The starting design is a 92-residue minibinder that lays its first strand along a strand of the target and rests its helix on a largely hydrophobic surface alongside. The target is a CMP/dCMP-type deaminase domain-containing protein from leotiomyceta, possibly just one domain of it. All structures and binding effects here are computed, and none has been measured.

Target: MSPSQAQKAFAQFTLYTNAESCPMCAAAIRWAGFKEYVYGTSIDSLIRTGWGQIRISSQEVFQQSYDLPSPSRLIAEVLTNETDPYFAWQYDPSAPCPRGCGRPGPGKGCTSRGKD

Starting binder: DPDVDFSMVLAIIRVPLPDDDDDDDDEIIFKADIKVDKDGNVYVQVTIYYLDDDGNETILEIVRFYIPGGDLNLAFQLATFLAILVAREFFN

Predicted structure:
Amino acid sequence: MSPSQAQKAFAQFTLYTNAESCPMCAAAIRWAGFKEYVYGTSIDSLIRTGWGQIRISSQEVFQQSYDLPSPSRLIAEVLTNETDPYFAWQYDPSAPCPRGCGRPGPGKGCTSRGKD
Amino acid sequence: DPDVDFSMVLAIIRVPLPDDDDDDDDEIIFKADIKVDKDGNVYVQVTIYYLDDDGNETILEIVRFYIPGGDLNLAFQLATFLAILVAREFFN
């Protein structure tokens, strides 16, 4: 399938994400040309929770690429009362990490302890 | 899965497969999960499955991308991109 054929095929696809994609993924979504891109928890909400994010919104990526073929419909902040808690645990010091993971220091999120 | 200690769904790509004019189409689904196994290895799993109009799921393929250093934040940032990559390869 050529890039042009792949872009046309994706125009029938819908992407749902529990959290707003970073600008790298937002660009990939726009180049793929999905029919719809629906996201839950915003980048701003992720930052307030403690997640590191590049402060470039999906709306900005889509606005700056409005003239590319196969425009995508962006639907923001769907069901955030359900998605926001899903991301709150990572930087909550009272929340347990998954088994095999730990926080390497204060204000840090869970990461693998690294086993050989 | 008994070898998975943590799993979080990040992205779902829905691909309708129209076979007539009604609205109850079968679909191919690409689901990207962040997973941590019992040894603490972090990976993004993209599951490709067929979903019929009755809601029955049949797994077609599972693709795993292990994240060096076990960085959950990196896995989180990559999950959607990897789902797109897998979807592109599947239809290639």

Binder L10, I12 and R14 pair through their backbones with target N18, Y16 and T14. Along the binder's helix, L72 meets target C110, F76 lies against target A19, L46, W51 and F87, and I84 covers target A28, I29 and F34.

With F6V and A11H, both in the first strand, the design is predicted to bind more weakly. Valine keeps the phenylalanine's contacts with target W89 and P98 and adds C101, while histidine hydrogen-bonds to target T17, which alanine only grazed. However, binder G40 and L72 lose target S112 and C110, which may outweigh those gains.

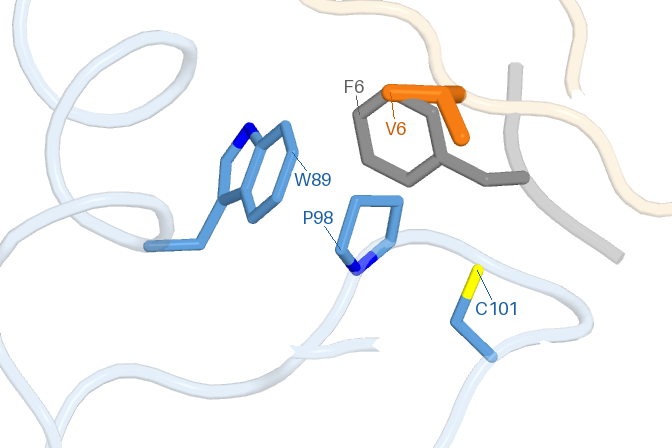
F6V beside target W89, P98 and C101, with the old binder overlaid on the new pose, the old side chain gray, the new one orange and target residues blue. Throughout, dashed lines are the polar contacts of just the one model drawn; a bond that most other predictions lack is treated as absent in the text.

V9I, in the same strand, leaves predicted binding about the same and is not kept. Either residue hydrogen-bonds to target N18 and Y86 through its backbone, so the extra carbon seems to add little.

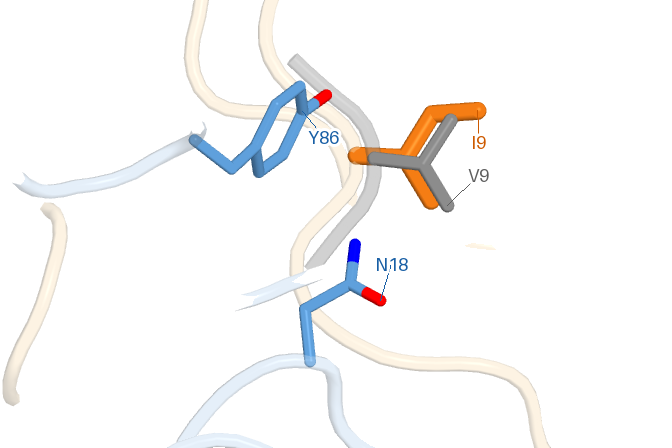
V9I with target N18 and Y86.

Pairing V15A in the strand with F76L in the helix is predicted to boost binding. Alanine still touches target F13, and leucine keeps target L46, W51 and F87 while giving up A19. Binder P16 now reaches target Q12 and F13, and binder N73 hydrogen-bonds to the backbone of target G52. Smaller side chains may let the surfaces settle closer, though neither swap is tested alone. This becomes the best design so far.

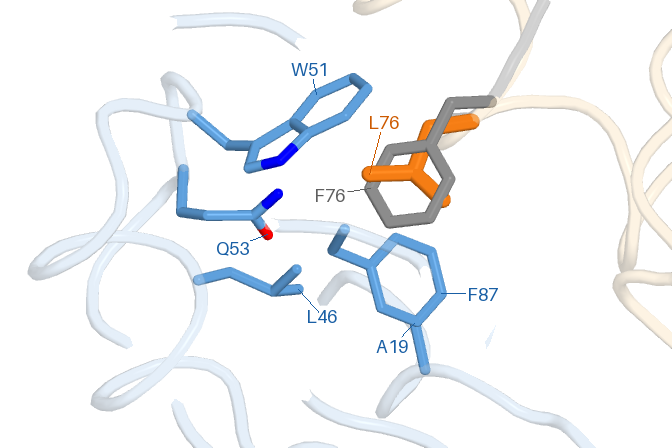
F76L among target A19, L46, W51 and F87.

F30L, K38S and N73D together make little difference to the modelled interaction and are dropped. Binder positions 30, in the second strand, and 38, in a loop, have no firm hold on the target before or after. In the helix, aspartate stays on target W51 but trades the hydrogen bond to target G52 for bonds to Q90 and Y91, perhaps an even exchange.

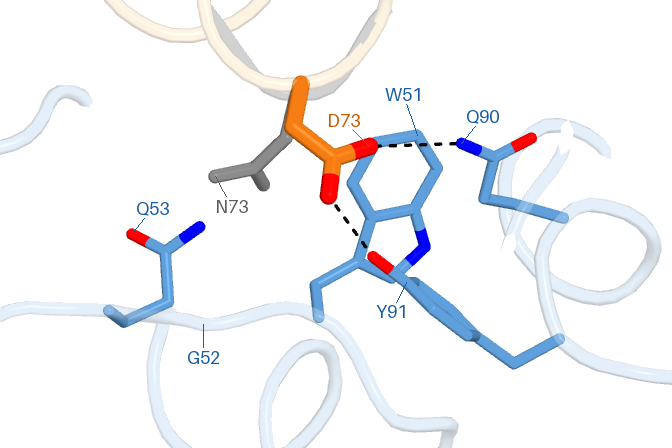
N73D with target W51, G52, Q90 and Y91.

When the loop swap G70N joins Q77M and F81I in the helix, the modelled interaction gets weaker. Position 70 loses its faint contact with the target. Methionine stays on target C22 but cannot make glutamine's side-chain hydrogen bond to target G52. Isoleucine keeps target A28 and exchanges M24 for C25, while binder T80 and I84 also lose packing. The helix may sit less snugly as a result.

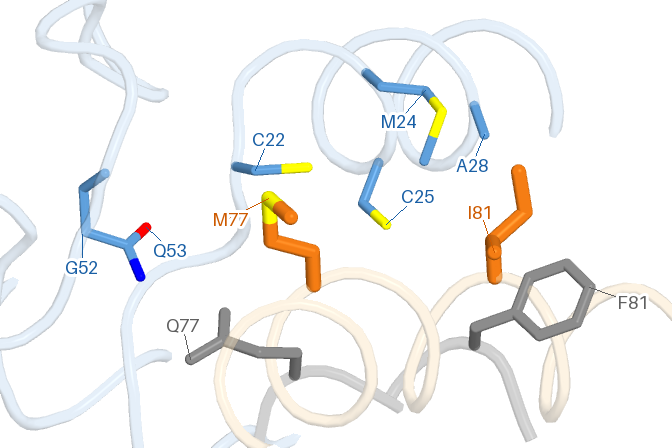
Q77M and F81I near target C22, M24, C25, A28 and G52.

Predicted binding holds steady with I13L in the strand and D39E in a loop, and neither is carried forward. Leucine covers target F13 and F34 as isoleucine does and adds L15, suggesting that either hydrophobic shape fits. The acid at binder position 39 only brushes the target in both forms.

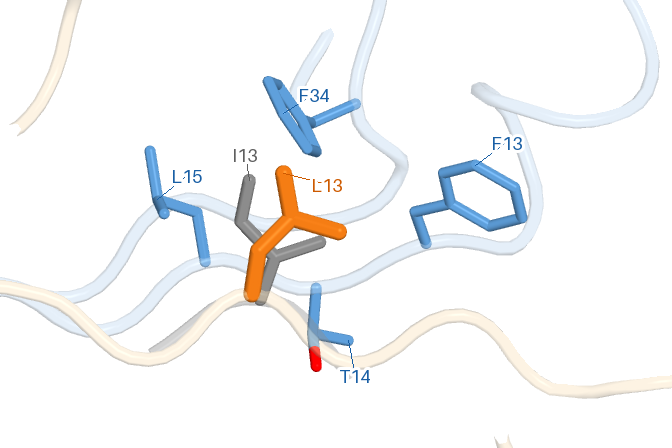
I13L against target F13, L15 and F34.

The design carrying L72F, near the start of the helix, is predicted to bind more tightly. Leucine touches target Q90 and C110, and phenylalanine extends this to W51, W89, P98 and C101. Its broad ring probably fills a pocket of tryptophan, proline and cysteine side chains that leucine leaves partly empty. The swap is the sole change, so it earns the credit and joins the best design so far.

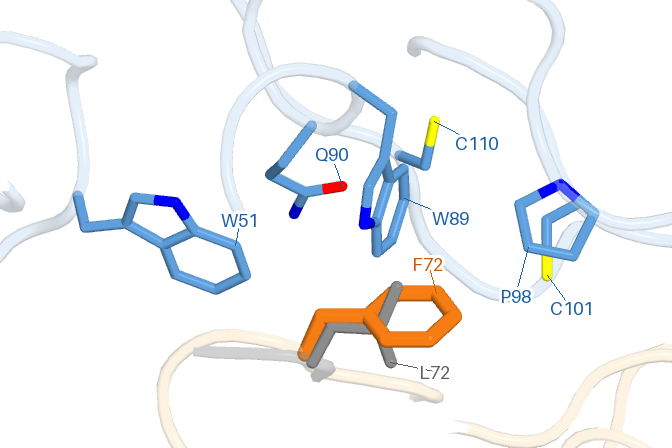
L72F surrounded by target W51, W89, Q90, P98, C101 and C110.

Combining the strand swaps A15M and D37Q with F72K in the helix is predicted to diminish binding sharply. Lysine retains only target Q90 of the ring's partners, and its charge is a likely mismatch for that nonpolar pocket. Methionine still meets target F13, but binder P16 loses it, and position 37 loses a glancing contact with target R99, so lysine may not be the only cause.

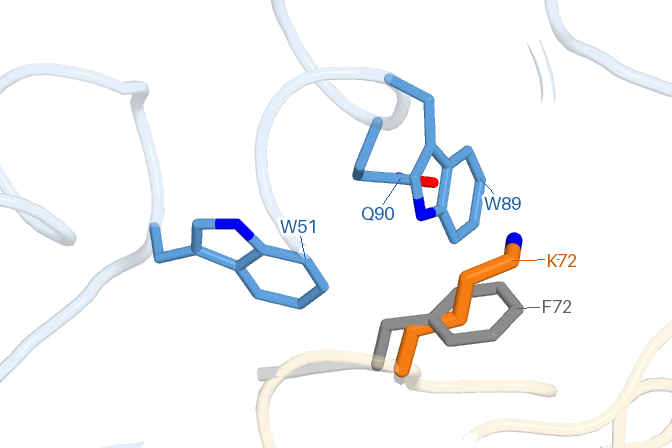
F72K near target W51, W89 and Q90, with the old binder overlaid on the new pose.

D5P, R14K and N73S give a design that is predicted to bind more weakly. In the opening loop, proline still touches target R99 but forfeits aspartate's salt bridge and hydrogen bond. In the strand, lysine preserves arginine's contacts with target T14 and Y16. In the helix, serine loses target G52 and barely reaches W51. Unlike aspartate at this position, it finds no replacement hydrogen bonds, so the polar losses are plausible causes.

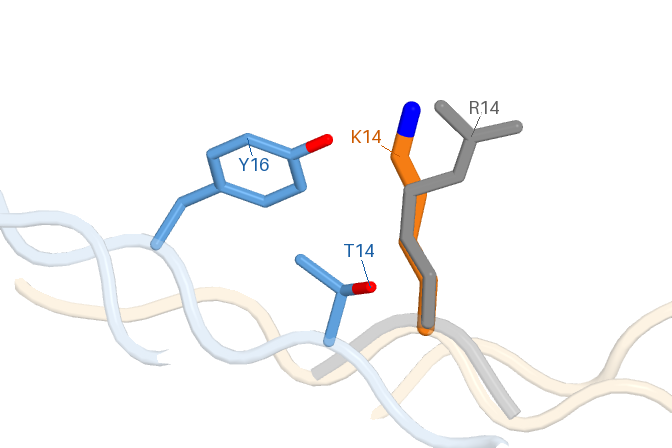
R14K beside target T14 and Y16.

D19S has no appreciable effect on predicted binding and is set aside. This binder loop position makes no lasting target contact with either side chain.

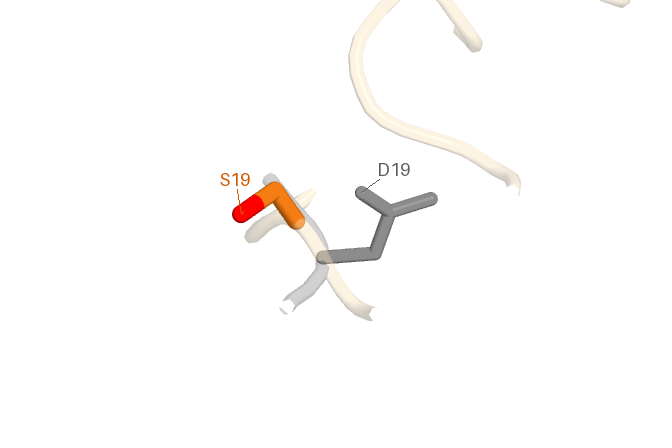
D19S, with no target residue near enough to draw.

With L10Y and A15I in the first strand, the modelled interaction gets much weaker. Tyrosine keeps leucine's contacts with target N18 and F87, adds packing on T17 and A19, and hydrogen-bonds to the backbone of A19. Isoleucine stays on target F13, but binder P16 loses both target Q12 and F13. Bulk at position 15 may lift the strand's end, although tyrosine could share the blame despite its added contacts.

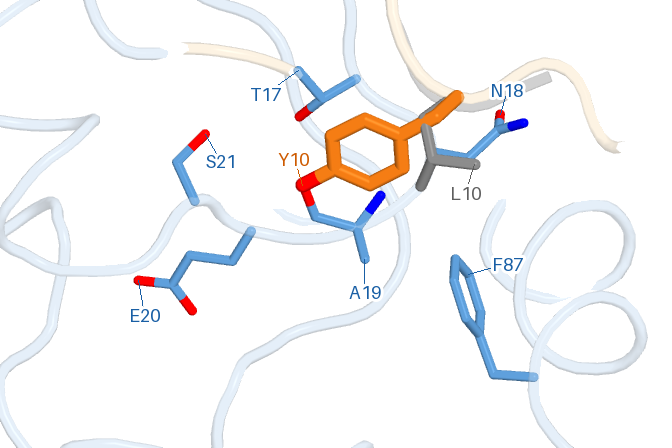
L10Y with target T17, N18, A19 and F87.

The strand swap I12Q is roughly neutral for predicted binding and is not retained. Both residues pair with target Y16 through the backbone, which probably explains why a polar side chain is tolerated.

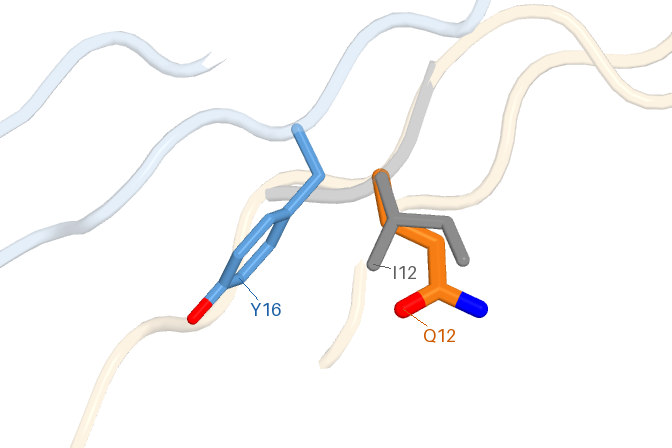
I12Q opposite target Y16.

R14L with A15W, at the strand's far end, is predicted to diminish binding. Leucine maintains arginine's contacts with target T14 and Y16, and tryptophan touches target F13 as alanine does. Binder P16 again loses target Q12 and F13, and binder M8 leaves target F87. Methionine, isoleucine and tryptophan at position 15 all coincide with P16 coming away, which suggests crowding, though each arrives with other swaps.

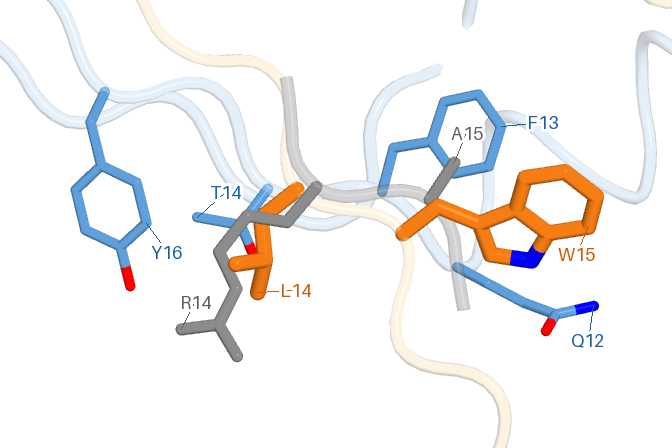
R14L and A15W near target Q12, F13, T14 and Y16.

For M8W and V9M in the first strand, plus N41S in the third, the modelled interaction gets weaker. Tryptophan keeps target Y86 and F87, adding a hydrogen bond to Y86 and packing on P98. Position 9 gains a backbone bond to target Y86, and position 41 loses a slight touch on target S112. Binder V36 loses target P98 and binder D5 loosens from target R99, so the large ring may displace its neighbours.

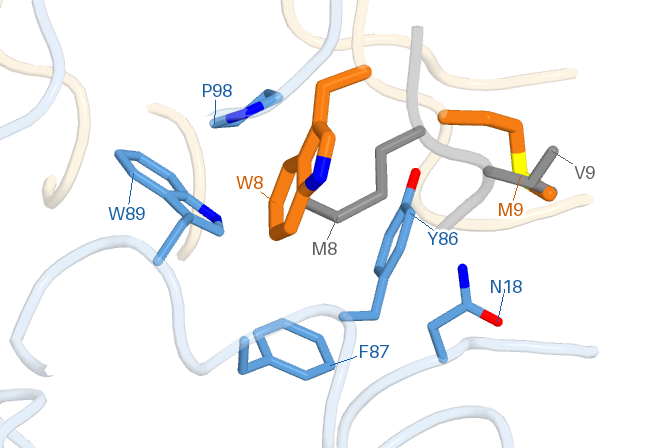
M8W and V9M with target N18, Y86, F87 and P98.

M8R and L10F in the strand, with G69A in a loop, leave predicted binding essentially level and are not adopted. Arginine gives up methionine's packing on target Y86 and F87, while phenylalanine keeps leucine's contacts and adds target A19. The two effects may cancel, and a ring at position 10 appears tolerable in this setting. Position 69 skims target T111 and S112 either way.

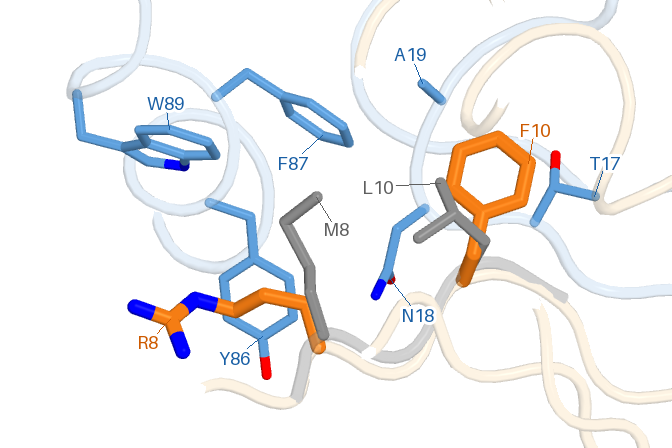
L10F and M8R near target N18, A19, Y86 and F87.

With V9I and I12M in the strand and R88M in the helix, the design is predicted to bind more tightly. Position 9 adds a backbone bond to target Y86, and position 12 keeps its pairing with target Y16. At position 88, methionine retains arginine's contact with target F10 and also reaches A32. An uncharged, flexible side chain plausibly suits this nonpolar patch, and V9I alone was neutral earlier, but the contributions are not separated. All three swaps are kept.

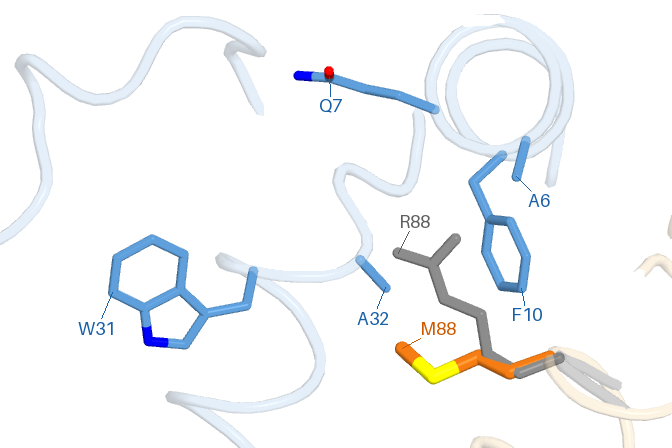
R88M beside target F10 and A32.

This is the best design overall, carrying V9I, I12M, V15A, L72F, F76L and R88M. It is predicted to bind much more tightly than the start, and its interface is modelled with confidence.

Final binder: DPDVDFSMILAMIRAPLPDDDDDDDDEIIFKADIKVDKDGNVYVQVTIYYLDDDGNETILEIVRFYIPGGDFNLALQLATFLAILVAMEFFN

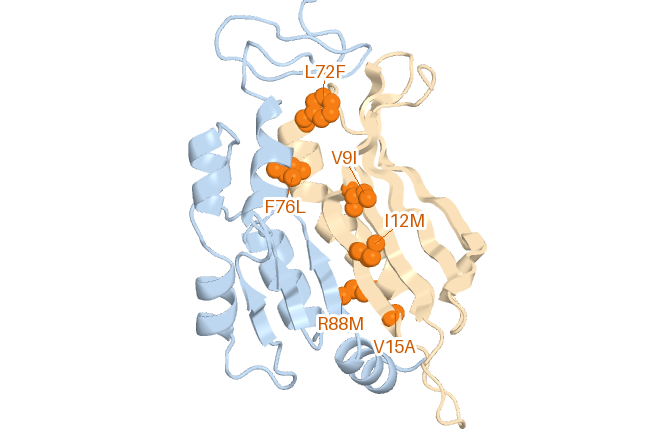
The final complex, with the target pale blue, the binder pale orange and side chains that differ from the start shown as orange spheres.

Against this target, the predictions favor a paired strand beside a helix with a mostly hydrophobic face. Binder positions 9, 10, 12 and 14 supply backbone hydrogen bonds, with some freedom of side chain at 9 and 12, while position 13 takes isoleucine or leucine against target F13 and F34. The clearest preference is phenylalanine at binder 72, among target W51, W89, P98 and C110. With less certainty, the predictions favor alanine at binder 15, leucine at 76, methionine at 88, and hydrogen-bonding side chains at 73 and 77. The choices to avoid, each seen only alongside other swaps, are lysine at 72, bulky residues at 15, and changes that strip the helix's hydrogen bonds to target G52 without replacing them.